The target is the DUF1659 domain-containing protein from Priestia koreensis: MAAKYLVERQIRLVFDQGVNAEGKPVYKSKTIRNIASDATPEQMVSVAQALESLQSLPLNRIESPENYQISVN

The starting design is an 83-residue minibinder: SELAREFKEFPEAFRKIAKRLKRLRSGKDRQRVMREIAELLDRFLRSSTSPLMRRVRRIIEGAPKNLQIIVRVAVAEMMVFGQ

Co-folded model of the target and the binder:
Amino acid sequence: MAAKYLVERQIRLVFDQGVNAEGKPVYKSKTIRNIASDATPEQMVSVAQALESLQSLPLNRIESPENYQISVN
Amino acid sequence: SELAREFKEFPEAFRKIAKRLKRLRSGKDRQRVMREIAELLDRFLRSSTSPLMRRVRRIIEGAPKNLQIIVRVAVAEMMVFGQ
């Protein structure tokens, strides 16, 4: 019987860094690893907004990558 | 950044351990180093009187309990790497 296990949850903060010479948006990201498995989206937003306040680039979006392991029991 | 400029006065040992953390991928070693960085950041913040560091301390203390260590690590990385 196969099973899926969460190995790691992350939060990726994507900040606006303006536009390049071709007029295309440029982004800078900060990834926070090892997020607690019980973290809620509201808690993730709260952390992201707090970190946004410590630097000058505006926050564009928050992503939450998750890595799973597939195993056979 | 303003965080990076204030951090330049912190001991070089702190910078070295934060750089080591960035190279660690996973496992018990990474978790242990994360706790060490969080403890060092707390000591630095207790010794600082700057308005920016007081704001940093308030943010860290207000973070959800289950995220306290990773928030400290994220702040330390912003200080060291200017992110």

Every structure and shift in binding here is a computed prediction, not an observation.

Here's my read on the first step, Leu67→Ala/Ile70→Asp in the binder: probably a large loss in affinity against the template, meaning the best design so far. Loop residue Leu67 rests on the target's Gln43 and Val47, and Ile70, in helix 5, on its Ile32 and Ile35. The variant has no reliable docked structure. Shrinking one hydrophobic side chain and charging the other plausibly spoils this largely nonpolar fit.

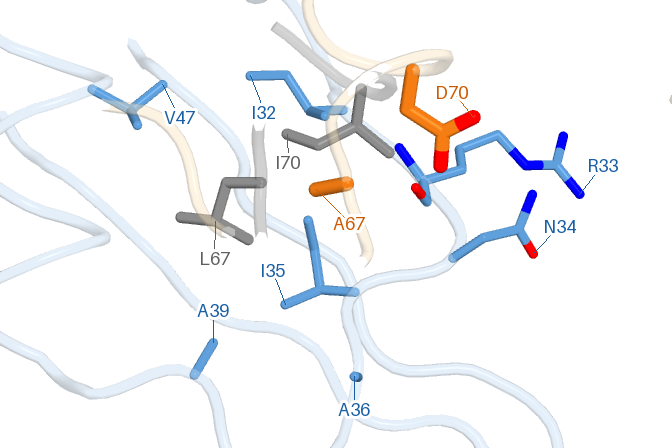
Leu67→Ala/Ile70→Asp near target Ile32, Ile35 and Val47, with old side chains gray, new ones orange and target residues blue. The close-ups each come from a single predicted structure, whose polar contacts are dashed; the text follows the consensus of the predictions, so the two can differ.

Next to the template, the Arg30→Ala/Asn66→Ser variant is predicted to bind far worse. In helix 3, alanine gives up Arg30's contacts with the target's Arg33 and Asn34. In the loop, serine loses Asn66's hydrogen bonds to target Asp38 and Gln43, perhaps for lack of reach. Either change could be responsible.

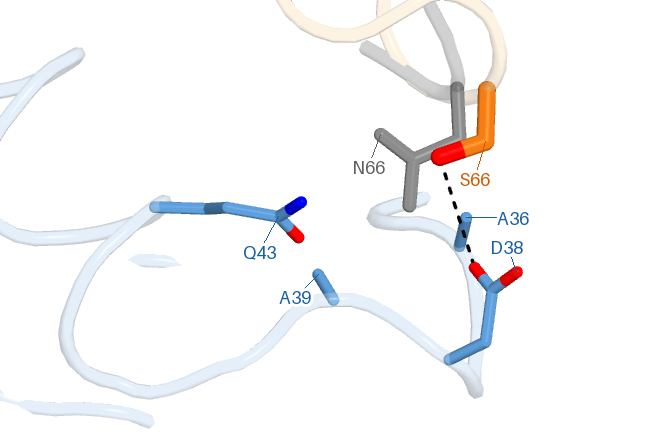
Asn66→Ser beside target Ala36, Asp38, Ala39 and Gln43.

With Leu3→Arg/Arg30→Lys/Pro64→Met/Asn66→Tyr in place, the binder is expected to fall far short of the template. Leu3, in helix 1, normally touches target Leu54, while Pro64 and Asn66 both meet target Gln43. Bulkier residues may crowd that loop, but the variant's placement is too uncertain to tell.

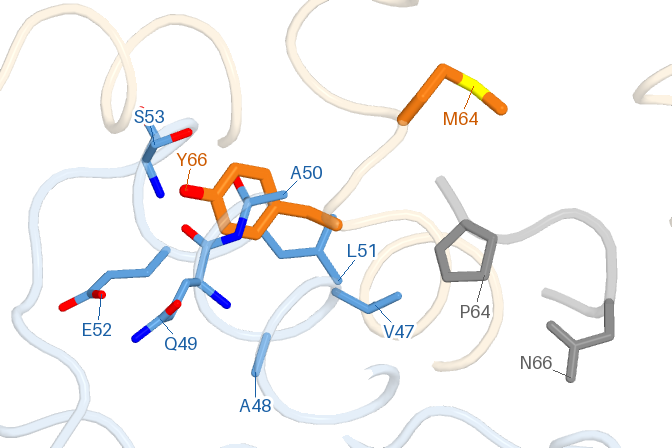
Pro64→Met/Asn66→Tyr laid onto the template's pose, with target Val47 through Ser53.

For Leu3→Phe/Arg30→Tyr/Asn66→Leu/Gln83→Glu, the computed verdict is a badly impaired binder. Tyr30 lies against target Arg33 and Asn34, and terminal Glu83 gains a salt bridge to target Lys30. However, Phe3 only grazes target Leu54, and the hydrogen bonds from binder positions 30 and 66 disappear. The new contacts apparently don't compensate.

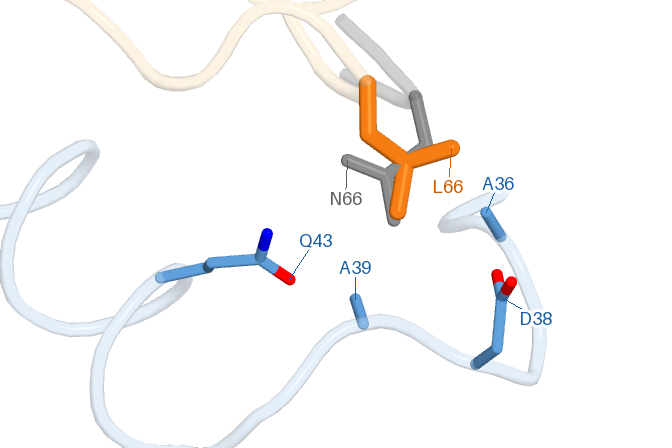
Asn66→Leu beside target Ala36, Asp38, Ala39 and Gln43.

Introducing Arg25→Phe/Arg55→Lys/Val56→Ile/Met78→Lys sharply decreases predicted affinity, and no trustworthy complex emerges. In the template, Met78 of helix 5 nestles among the target's Lys30, Leu51, Leu54 and Gln55. Lysine would bring a positive charge beside leucines and another lysine, which makes it my suspect, though the other changes may contribute.

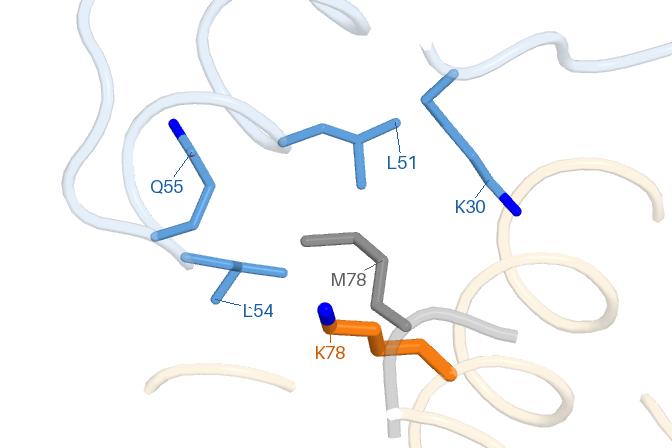
Met78→Lys with target Lys30, Leu51, Leu54 and Gln55.

My read on Val56→Ile/Glu77→Arg is a loss in predicted affinity. In helix 4, Ile56 makes less contact with target Leu54 than valine does. In helix 5, Arg77 forfeits glutamate's salt bridge to target Lys30, as you'd expect from reversing the charge.

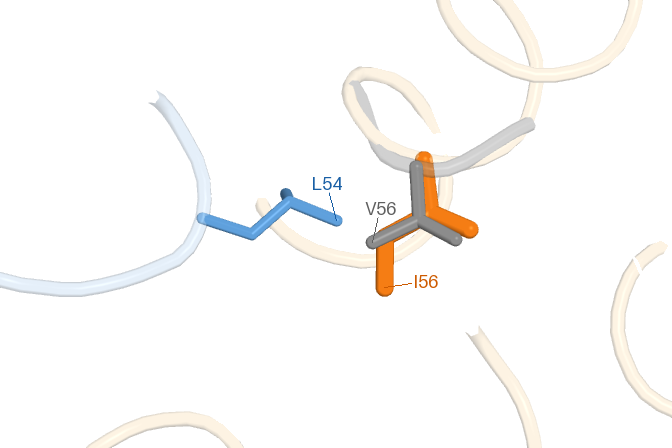
Val56→Ile beside target Leu54.

Compared with the template, Leu24→Lys/Pro64→Ser is modelled as binding much more weakly. Position 24, in helix 2, loses its backbone hydrogen bond to target Arg33. Ser64 stays against target Gln43 and even adds a hydrogen bond, so any cost there may come from losing proline's stiffness in the loop.

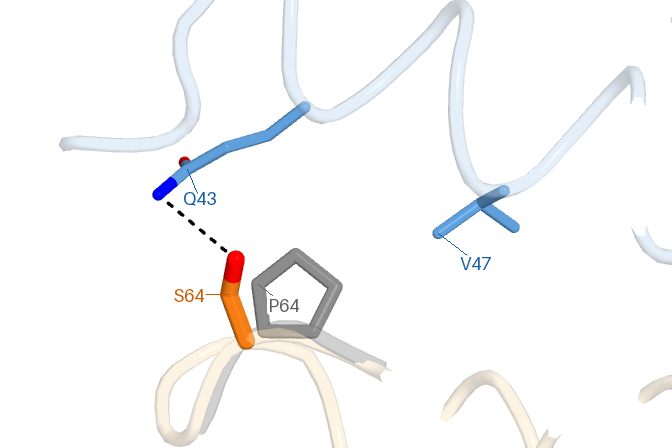
Pro64→Ser beside target Gln43 and Val47.

With Val71→Leu/Glu77→Gly in place, the binder is predicted to underperform the template. In helix 5, the longer Leu71 shifts from target Val47 to Leu51. Gly77 drops the salt bridge to target Lys30 and may also loosen the helix. Contacts gained elsewhere don't seem to cover the cost.

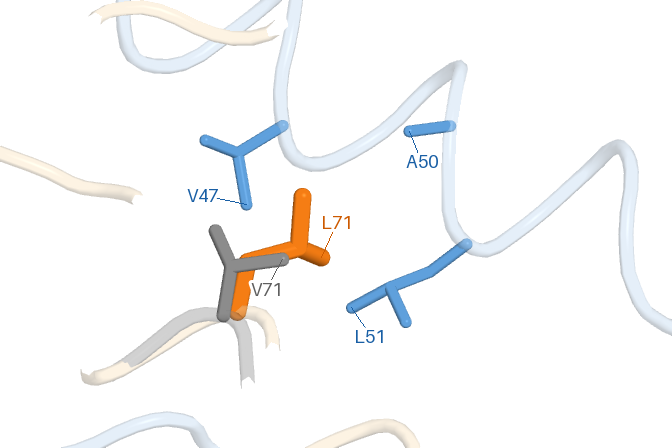
Val71→Leu with target Val47, Ala50 and Leu51.

For Arg25→Glu/Asn66→Gly, the computed verdict is a roughly equivalent binder, so the template stays. Gly66 loses the hydrogen bonds to target Asp38 and Gln43. Position 25, in helix 2, loses its backbone bond to target Arg33, but also stops holding a positive charge beside it. Relief of that repulsion may offset the losses.

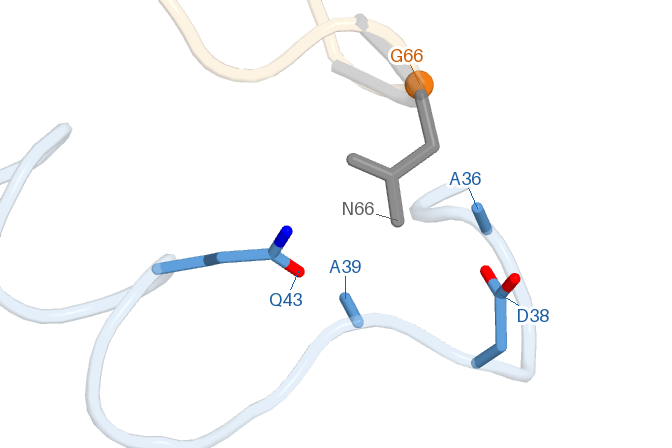
Asn66→Gly beside target Ala36, Asp38, Ala39 and Gln43.

Introducing Arg30→Glu/Ile59→Thr increases predicted affinity, and both changes enter the template. Where Arg30 sets a like charge against target Arg33, Glu30 forms a salt bridge, while keeping the hydrogen bond to target Asn34. Thr59, in helix 4, touches target Ala50 and Leu54, as isoleucine does. The backbone bonds from binder Leu24 and Arg25 are lost. Charge reversal looks the likelier source of the gain, although this step doesn't isolate it.

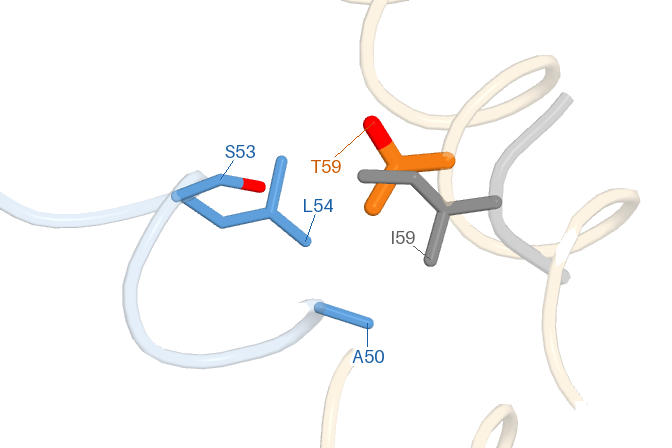
Ile59→Thr with target Ala50, Ser53 and Leu54.

Here's my read on Glu30→Gln/Leu67→Phe/Glu77→Pro/Gln83→Glu: a steep drop in predicted affinity. There is no dependable bound arrangement to inspect. Still, the changes remove the acids that pair with target Arg33 and Lys30, put proline well inside helix 5, and enlarge a side chain that sits against target Ala39, Gln43 and Val47.

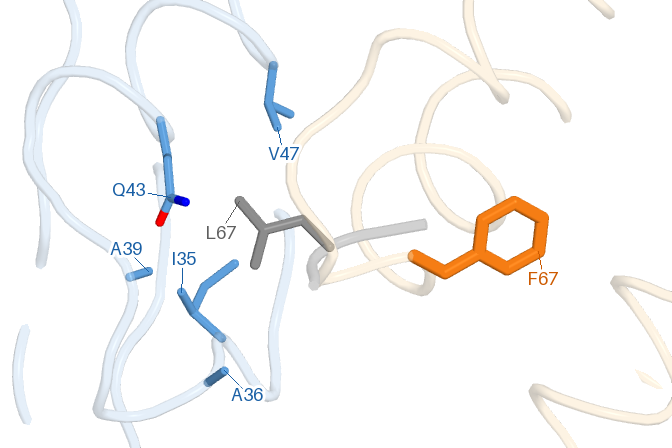
Leu67→Phe laid onto the template's pose, near target Ile35, Ala39, Gln43 and Val47.

Next to the template, Pro64→Tyr/Gln83→Asp is expected to bind less well. Tyr64 keeps proline's contacts with target Gln43 and Ser46, while Asp83 trades a backbone hydrogen bond to target Lys30 for a salt bridge to target Lys28. Binder Leu67 slips off target Ala39, but the contacts don't clearly explain the decline.

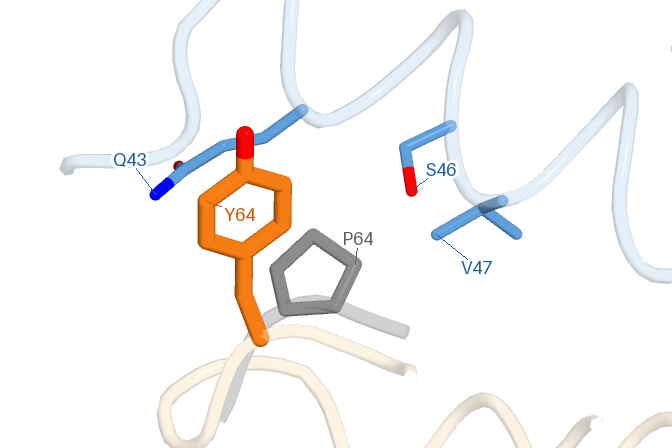
Pro64→Tyr beside target Gln43, Ser46 and Val47.

With Arg23→Glu/Met34→Asp/Thr49→Arg/Ile70→Pro in place, the binder is predicted to outbind the template, and all four changes carry forward. In helix 3, Met34 simply leans on target Asn34. Asp34 hydrogen-bonds to it, taking over from Glu30, and forms a salt bridge with target Arg33. Pro70 loses target Ile32 but keeps Ile35, which binder Leu67 now reaches too. Positions 23 and 49 make no lasting target contact before or after. I suspect the aspartate helps, but can't separate it from its companions.

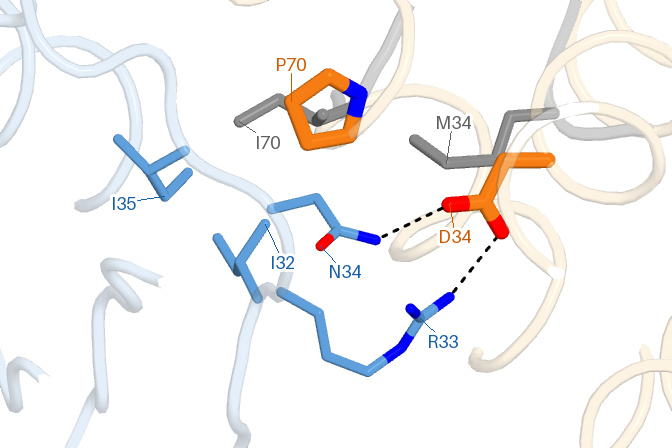
Met34→Asp/Ile70→Pro with target Ile32, Arg33, Asn34 and Ile35.

For Asp34→Ala/Val71→Asp, the modelled verdict is a severely impaired binder. Ala34 abandons target Arg33 and Asn34, although binder Glu30 recovers its hydrogen bond to the latter. Asp71 still meets target Val47, but pressing a charge against a nonpolar side chain probably costs it water without offering a partner.

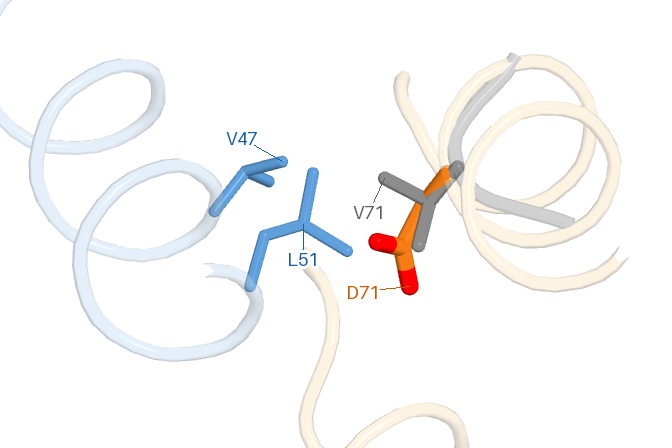
Val71→Asp beside target Val47 and Leu51.

Introducing Asn66→Gln/Leu67→Val/Val75→Ile/Met78→Glu greatly lowers computed affinity. In the loop, Gln66 loses target Asp38, and Val67 loses target Ala39 and Gln43. In helix 5, Ile75 moves from target Leu54 to Leu51. Glu78 leaves both leucines to pair with target Lys30, while Glu77 loses that partner. The binder seems to sacrifice hydrophobic packing merely to exchange salt bridges.

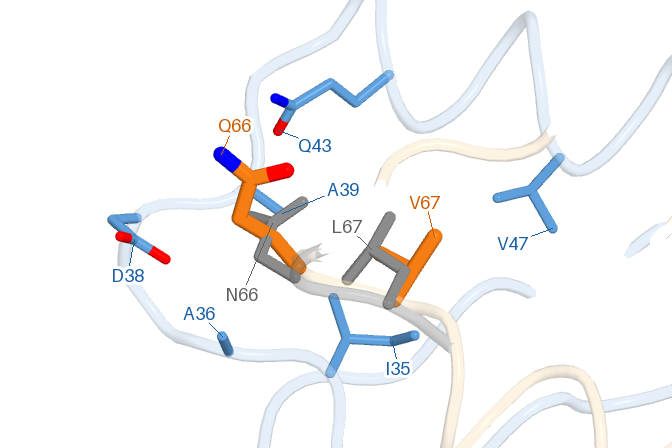
Asn66→Gln/Leu67→Val with target Ile35, Asp38, Ala39, Gln43 and Val47.

My read on Glu30→Asp/Leu67→Ala/Glu77→His/Gln83→Glu is a loss in expected affinity. Ala67 only brushes target Val47, where leucine also covers the target's Ile35, Ala39 and Gln43. His77 loses the salt bridge to target Lys30, and the unchanged Asp34 loses its bridge to target Arg33. A backbone hydrogen bond between Glu83 and target Lys30 apparently isn't enough.

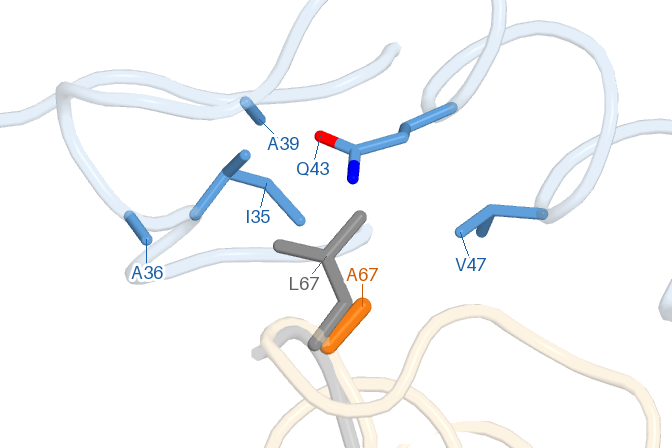
Leu67→Ala with target Ile35, Ala39, Gln43 and Val47.

The best design overall therefore carries Arg23→Glu/Arg30→Glu/Met34→Asp/Thr49→Arg/Ile59→Thr/Ile70→Pro. It is predicted to bind far better than the start, with a confidently modelled interface.

Its sequence is: SELAREFKEFPEAFRKIAKRLKELRSGKDEQRVDREIAELLDRFLRSSRSPLMRRVRRTIEGAPKNLQIPVRVAVAEMMVFGQ

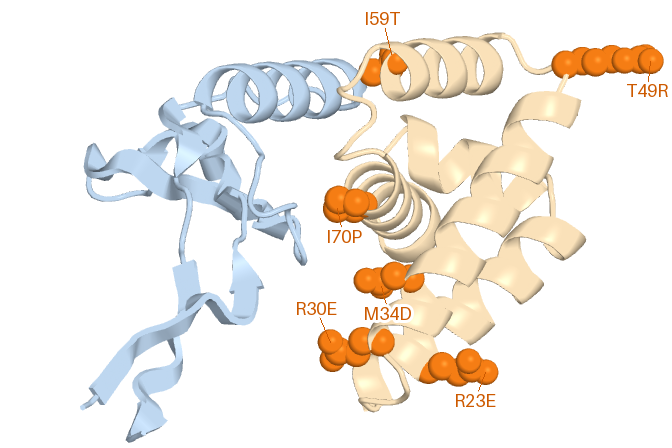
The whole final complex, with the target pale blue, the binder pale orange and side chains that differ from the start as orange spheres.

So what does this target want? Every step combines changes, so these lessons are inferences. The predictions favor acidic side chains on helix 3, at positions 30 and 34, facing the target's Arg33 and Asn34, and Glu77 opposite its Lys30. They also favor nonpolar packing: binder Leu67 and Pro70 on target Ile35, Val71 on target Val47, Ala74 on target Ile32, and Val75 and Met78 around the target's Leu51 and Leu54, with Thr59 alongside.

In the loop, they favor keeping Pro64 and the hydrogen-bonding Asn66, although glycine at 66 is tolerated together with Glu25. They argue against putting charges at the hydrophobic positions 70, 71 and 78, resizing Leu67, and giving up the salt bridges to the target's Arg33 and Lys30.